The target is large ribosomal subunit protein uL11 from Coprothermobacter proteolyticus.

Target sequence: MAKKIAAQFRLLLPAGKATPAPPVGPALGQRGVNIMEFIKRFNAATASMGDVLVPVDVTVFADKSFTFEVRTPPASFLLKKAAKVEKGSGEPNKVTVGKVTRAQVEEIAKQKMKDLNTEDLEAAVRIIEGTARSMGIQVVD

Starting binder sequence: DALVEYIYKNMDAYLKMMAGFMKDRDKMYAVYEQLEALGSGKGSAKLHDEFDKAKAKFEKTNKREWKKFLKQFKKAQQ

This is the structural model for those sequences.
Amino acid sequence: MAKKIAAQFRLLLPAGKATPAPPVGPALGQRGVNIMEFIKRFNAATASMGDVLVPVDVTVFADKSFTFEVRTPPASFLLKKAAKVEKGSGEPNKVTVGKVTRAQVEEIAKQKMKDLNTEDLEAAVRIIEGTARSMGIQVVD
Amino acid sequence: DALVEYIYKNMDAYLKMMAGFMKDRDKMYAVYEQLEALGSGKGSAKLHDEFDKAKAKFEKTNKREWKKFLKQFKKAQQ
Repeated sequence: MAKKIAAQFRLLLPAGKATPAPPVGPALGQRGVNIMEFIKRFNAATASMGDVLVPVDVTVFADKSFTFEVRTPPASFLLKKAAKVEKGSGEPNKVTVGKVTRAQVEEIAKQKMKDLNTEDLEAAVRIIEGTARSMGIQVVD
Repeated sequence: DALVEYIYKNMDAYLKMMAGFMKDRDKMYAVYEQLEALGSGKGSAKLHDEFDKAKAKFEKTNKREWKKFLKQFKKAQQ
């Protein structure tokens, strides 16, 4: 018999740097979940991701055990980091604020395919390119 | 770890502290979800600016309130 789900929720946490400070402590402590076990596992799972805020989907079961799934940040955040841009353009059709290579777009698309539950790389690339254009980020060869 | 034990024993005070900046967290999360949903489209730059502002506000209030909580924890350790 599968475990009964007691709660499901999302947290935005710094990769590799979760602490008992809110939002982790309150979200888990209210539900009787082992706060330090979550922190240890999350930080280990995200240690290599660098300085980025990541979404994590947490499932808590009736027996107080838990699982979590670390998701990929939105494409716009990944594109900003790749282009080294602090802001996107408010008028993307008129102003280019940064550049990314097609190889970088493909890498981002591959990461996002995991979240998109798709195997169509060309469709994923088109989505990432569209996001880049909407931010004023030029895709170059 | 002594901090985690303190948190469990003082869960009501800990949750009351969090209520003081739940609005800031909820705002940041809401804008983040809008960015996830937008994909490509108009307003991405505006939403990123809004997210950066909301994140900065949340981090400022969270850091301030968390320091106060840790100060209480350290005093209780004595």

All structures and outcomes are computed rather than measured, with effects on binding inferred from how the interfaces of predicted complexes score.

Round 1 applies Y29L to the starting binder, the initial reference, and the variant is far inferior by the score. In the binder's first helix, Tyr29 rests against target Leu11 and Leu12 and hydrogen-bonds to the Leu12 backbone. The variant cannot be placed reliably on the target. A leucine side chain has no hydrogen-bonding group, so leaving that backbone without a partner may explain the drop.

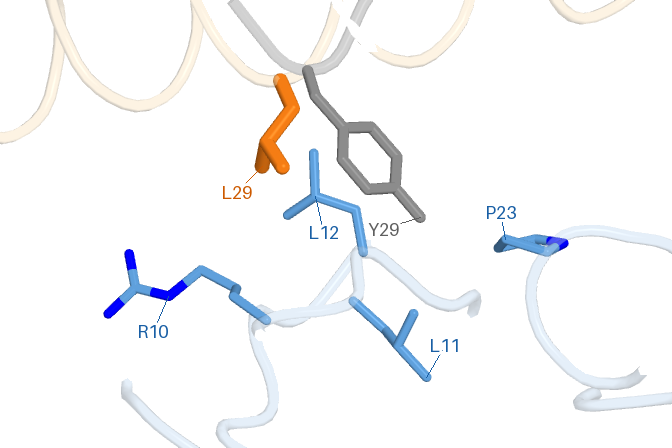
Y29L beside target Arg10, Leu11, Leu12 and Pro23, with the old side chain gray, the new one orange and target residues blue. Only one of the repeated predictions is pictured each time, with dashes for its possible hydrogen bonds; the text goes by what most predictions agree on, which may be fewer bonds.

In round 2, M28I/W66A underperforms heavily in silico. Binder Met28 has no stable partner on the target, whereas Trp66, in the second helix, covers target Pro20, Ala21 and Pro22. The variant's binding mode is again uncertain. Removing a broad ring from a proline-rich loop is a plausible cause, although the two replacements are not tested apart.

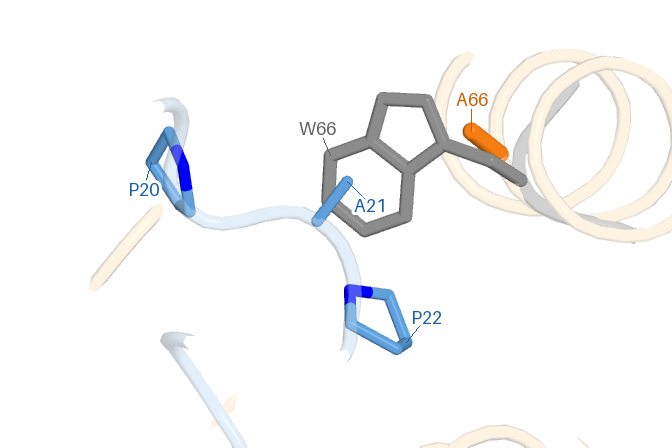
W66A near target Pro20, Ala21 and Pro22, with the variant overlaid on the earlier pose.

Round 3 combines R25H/Y29L/A45M, which is superior by the score and becomes the reference. Where binder Arg25 only grazed target Pro23, His25 lies against Leu11 and Pro23 and hydrogen-bonds to the Leu12 backbone. Binder Leu29 now contacts target Arg10 and Leu12. Histidine appears to take over the bond that tyrosine supplied, which would explain why Y29L is tolerated here.

In the second helix, Met45 reaches target Lys80 and Met135, whereas Ala45 touched Gly88. Binder Met22 also gains target Pro23 and Pro26, binder Met28 gains target Leu12, and binder Asn62 loses its bond to the target Pro22 backbone. No single replacement can be credited with the improvement.

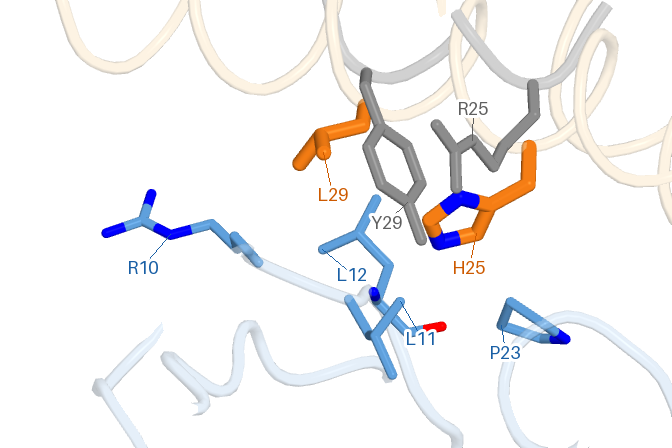
Y29L and R25H with target Arg10, Leu11, Leu12 and Pro23.

K42L, in round 4, is comparable by the score and is not retained. Lys42, in the loop between the binder's helices, only brushes target Thr131 and Ser134. Leu42 meets target Met135 and forms a main-chain hydrogen bond with the Ser134 backbone. Leucine is a reasonable nonpolar partner for methionine, but the added contacts bring no evident benefit.

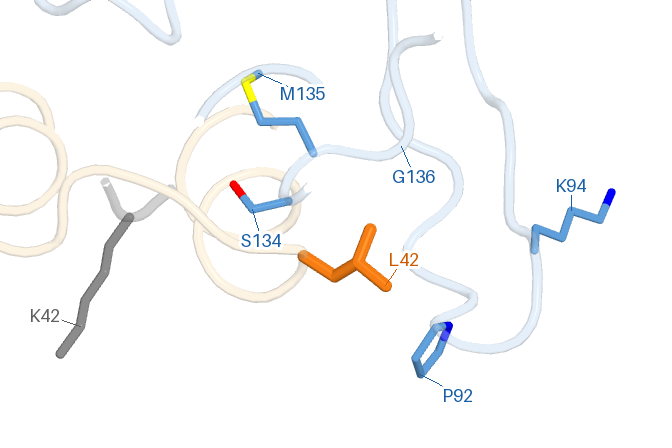
K42L near target Ser134 and Met135, with the earlier binder overlaid on the new pose.

Round 5 tests G43S/M45Y, which performs about as well as the reference in silico and is set aside. The backbone of binder loop residue Gly43 hydrogen-bonds to target Ser134, while Ser43 merely skims Ser76 and Met135. Binder Tyr45 exchanges methionine's packing against target Lys80 and Met135 for a hydrogen bond to the Met135 backbone. The gains and losses may cancel.

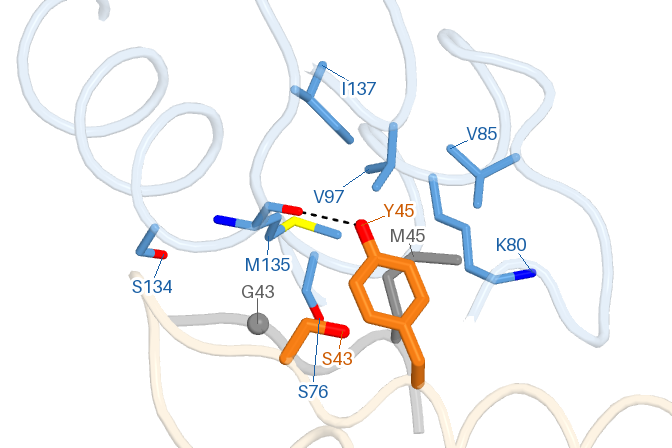
M45Y and G43S with target Ser76, Lys80, Ser134 and Met135.

With Y8E/S40D in round 6, the score is essentially unchanged and the reference stands. Tyr8, early in the first helix, bonds to the backbone of target Val33 and leans on target Ile35, whereas Glu8 makes no lasting contact. In the binder loop, Asp40 settles against target Leu116, where Ser40 only approached Leu116 and Ile127. Either the tyrosine contributes little or the loop contact offsets its loss.

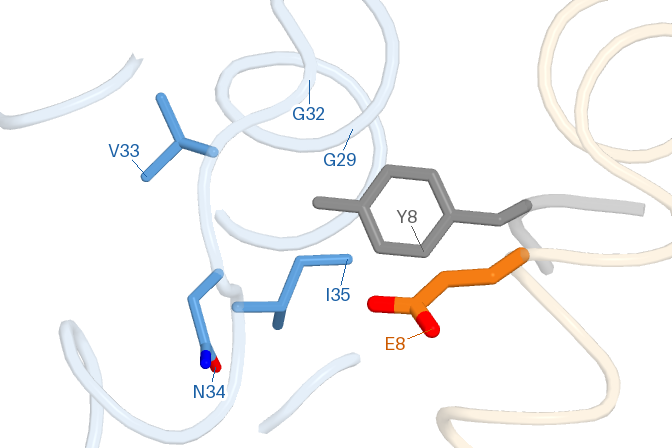
Y8E with target Gly29, Val33, Asn34 and Ile35.

Round 7 introduces K53Q, which is neutral in silico and is not kept. Lys53 of the second helix makes only glancing contact with target Lys87, and Gln53 has no consistent partner. Removing a positive charge near another could relieve repulsion, but this position seems too peripheral for that to matter.

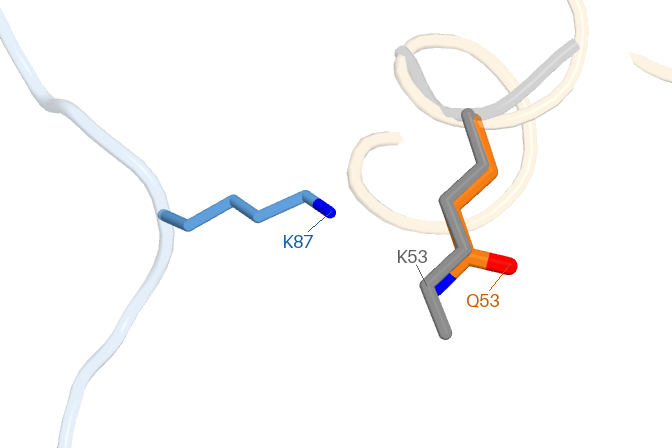
K53Q and target Lys87.

In round 8, D1T/Y8L/F58E is roughly level by the score, leaving the reference in place. At the binder's N terminus, Thr1 sits more closely against target Met36 than Asp1 did. Binder Leu8 gives up the tyrosine's contacts with target Val33 and Ile35, and Glu58 in the second helix loses phenylalanine's faint contact with target Pro22 and Pro23. The backbone of binder Lys42 gains a bond to target Ser134. Tyr8 again looks dispensable, though compensation cannot be excluded.

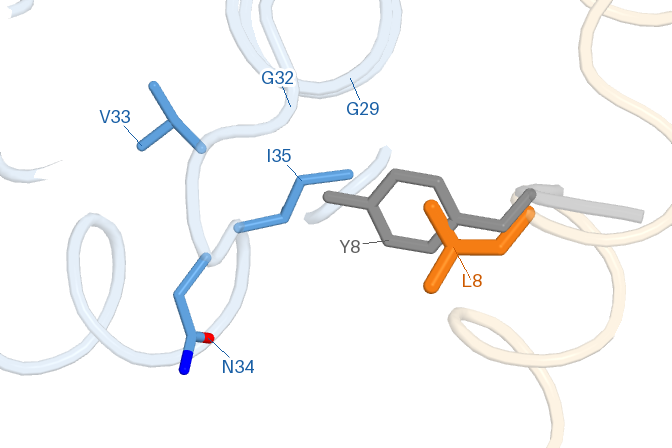
Y8L with target Gly29, Val33, Asn34 and Ile35.

The round 9 replacement, L15V, approximately matches the reference in silico and is not adopted. Leu15 in the first helix spans target Pro26 and Gln30, while the shorter valine reaches only Gln30. Contact with Pro26 from this position apparently adds little, perhaps because other binder residues also cover that ring.

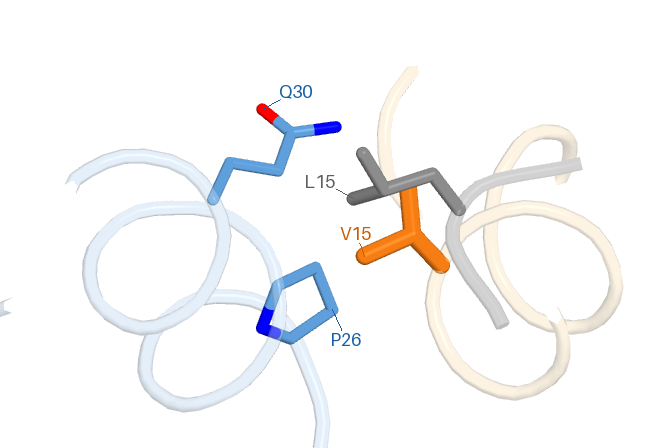
L15V with target Pro26 and Gln30.

Round 10 makes the single replacement F21A, which outperforms the reference in silico by a wide margin and is carried forward. Both Phe21 and Ala21, in the first helix, contact target Pro22. With alanine present, binder Asn62 moves against Pro22 and regains its hydrogen bond to that residue's backbone, while binder Trp66 loses touch with it. The phenyl ring may crowd the target loop, whereas a methyl group keeps the contact and leaves room for the second helix. Alanine's strong helix preference could also help.

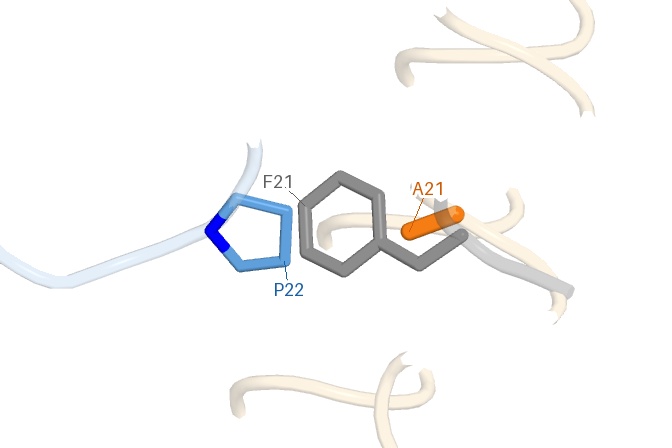
F21A and target Pro22.

F51I, in round 11, is inferior by the score. From the second helix, Phe51 bridges a hydrophobic patch formed by target Leu12, Leu53 and Phe77, but Ile51 scarcely reaches Phe77. Backbone hydrogen bonds from binder Gly41 to target Thr131 and from binder Gly43 to target Ser134 also disappear. The shorter, branched side chain probably underfills the patch, with effects that extend to the loop.

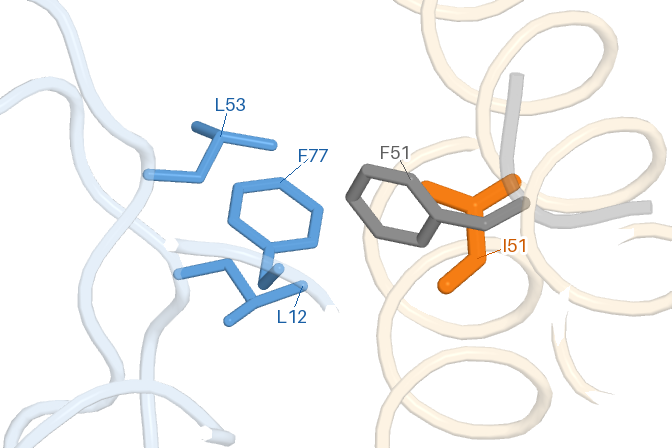
F51I with target Leu12, Leu53 and Phe77.

Round 12 brings L29K/G41S/D49L, and the variant underperforms severely in silico. Binder Lys29 loses leucine's packing against target Arg10 and Leu12, and binder Ser41 loses glycine's main-chain bond to target Thr131. Position 49 in the second helix has no stable contact in either form. The binder shifts, parting its Gly43, His48 and Phe51 from target Ser134, Lys80 and Leu12, respectively. A positive charge beside Arg10 and reduced backbone freedom in the loop are both credible causes, but neither is isolated.

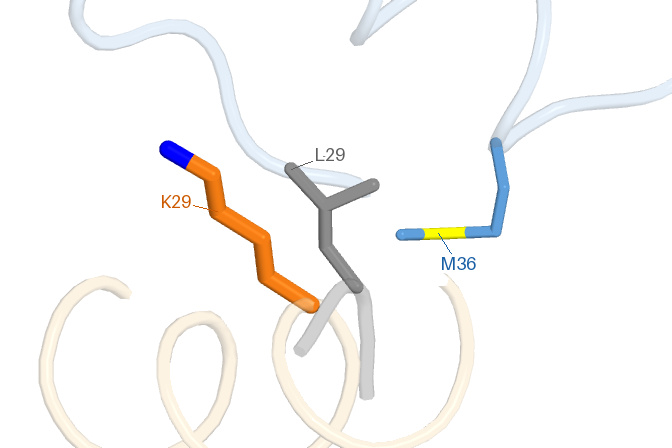
L29K and target Met36, with the earlier binder overlaid on the new pose.

In round 13, K42H makes no appreciable difference to the score, and lysine stays. Both residues hydrogen-bond to target Thr131 through the binder backbone, and neighboring Gly41 gains a further bond to the same threonine. Together with K42L, this suggests that side-chain identity matters little at binder position 42.

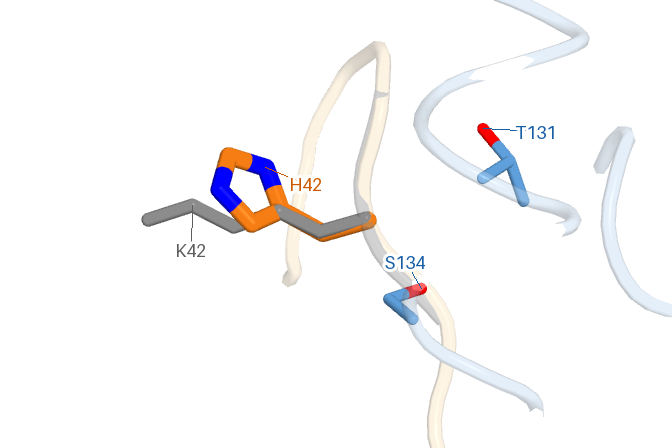
K42H with target Thr131 and Ser134.

Round 14 tests Y32F/M45Q/W66D, which proves inferior by the score. In the first helix, Phe32 preserves tyrosine's contacts with target Leu12, Pro55, Pro74 and Phe77. Binder Gln45 touches target Gly88 instead of Met135, and binder Asp66 only skirts target Ala21 and Pro22, where tryptophan covered Pro20 and Ala21. Binder Leu29 also loses target Leu12, and the loop glycines lose their bonds to target Thr131 and Ser134. Making positions 45 and 66 polar may be the larger cost, although an effect of Y32F remains possible.

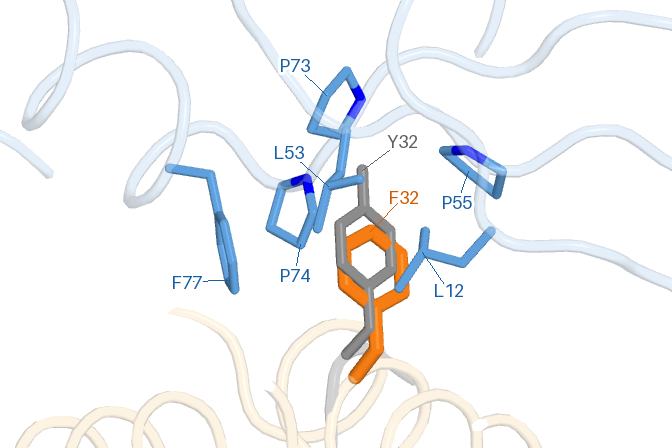
Y32F with target Leu12, Pro55, Pro74 and Phe77.

D1S/L35I, in round 15, outperforms the reference in silico and takes its place. Binder Ser1, like Asp1, hardly contacts target Met36. Late in the first helix, binder Ile35 keeps leucine's contact with target Phe77 and adds Pro74. Binder Gly41 gains a backbone bond to target Thr131, and binder His48 reaches target Met135. Isoleucine's branching may fit the surface between the proline and phenylalanine rings more closely, but its effect is not separated from that of D1S.

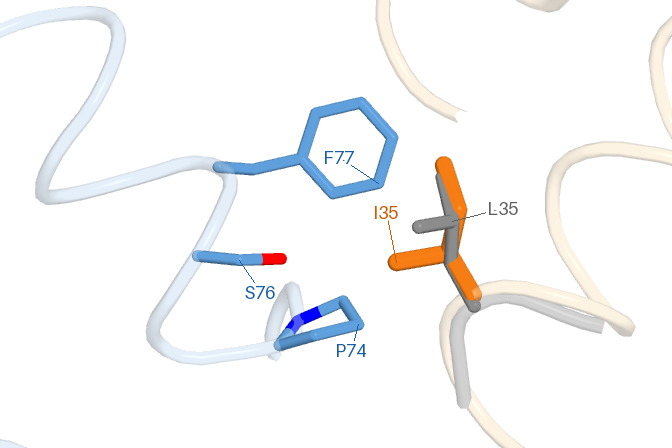
L35I with target Pro74, Ser76 and Phe77.

The round 16 pair, Y8F/I35W, underperforms in silico. Lacking the hydroxyl, binder Phe8 loses the bonds to the backbones of target Val33 and Ile35, though it lies against target Gly29 and Ile35. Binder Trp35 keeps target Phe77, gives up Pro74, and both contacts and hydrogen-bonds to Ser76. Meanwhile, binder Tyr32 loses target Phe77, and binder His48 loses its bond to target Ser76 and its contact with Met135. Since earlier variants tolerate losing Tyr8, displacement of neighbors by the bulky indole is the likelier explanation.

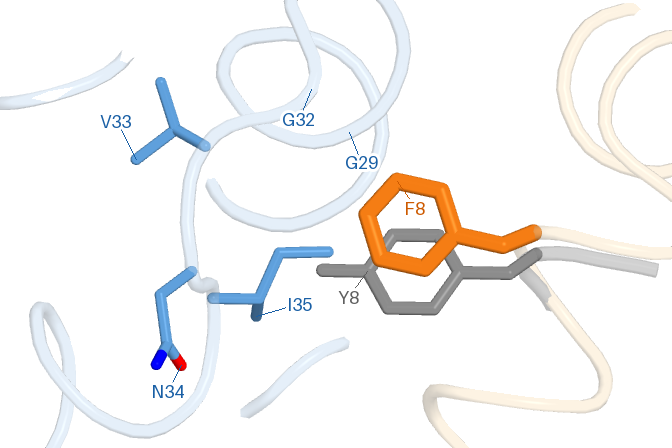
Y8F with target Gly29, Val33, Asn34 and Ile35.

In round 17, N62Y/W66M is on a par with the reference by the score and is not retained. In the second helix, Tyr62 trades asparagine's bond to the target Pro22 backbone for packing across Ala21 and Pro22. Binder Met66 contacts the same pair, whereas tryptophan covered target Pro20 and Ala21, and binder Phe58 gains target Pro22. This target loop seems to accept different arrangements as long as it stays covered by nonpolar surface.

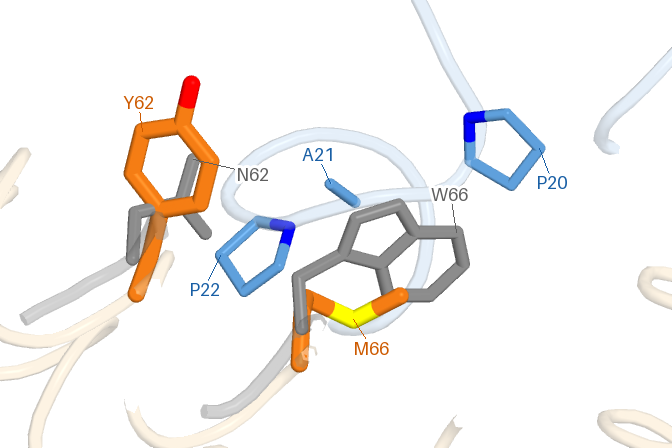
W66M and N62Y with target Pro20, Ala21 and Pro22.

The best design overall is the round 15 variant, which carries D1S/F21A/R25H/Y29L/L35I/A45M. It is far superior to the starting binder by the score, and its interface is predicted with confidence.

Final binder sequence: SALVEYIYKNMDAYLKMMAGAMKDHDKMLAVYEQIEALGSGKGSMKLHDEFDKAKAKFEKTNKREWKKFLKQFKKAQQ

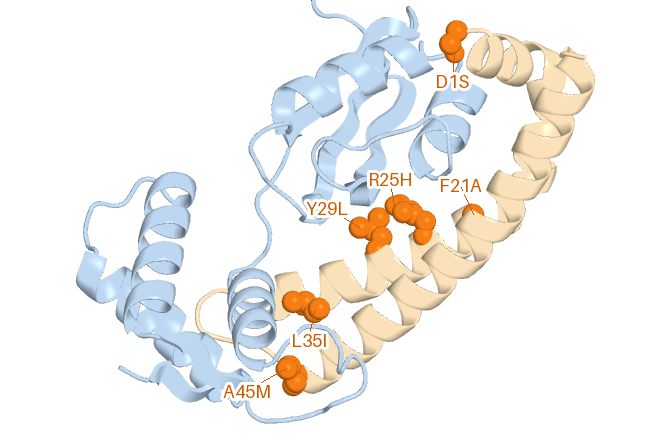
The whole final complex, with the target pale blue, the binder pale orange and side chains that differ from the start as orange spheres.

The predictions favor a binder that closely fills the hydrophobic surface formed by target Leu12, Leu53, Pro55, Pro74 and Phe77. It does so with aromatic rings at binder positions 32 and 51 and a medium-sized aliphatic residue, here isoleucine, at 35. They also favor a side-chain hydrogen bond to the target Leu12 backbone, supplied by binder His25 when position 29 is leucine. Around this core in the final model, binder Glu33 and Glu36 form salt bridges with target Arg10, binder Asp52 pairs with target Lys80, and binder His48 bonds to target Ser76.

At the target's proline-rich segment, the clearest predicted preference is for alanine at binder position 21. Binder Met18 and Met22 cover the prolines, with a sizable nonpolar residue at 66 alongside. In the binder loop, Gly41 and Gly43 offer backbone bonds to target Thr131 and Ser134. Binder positions 15, 42 and 53 accept the replacements tried, and position 8 appears permissive too.

The predictions disfavor phenylalanine at binder position 21, isoleucine at 51, and removal of Tyr29 without another partner for the target Leu12 backbone. On the less direct evidence of combined replacements, they also argue against lysine at 29, tryptophan at 35, serine at 41, and a very small or acidic side chain at 66.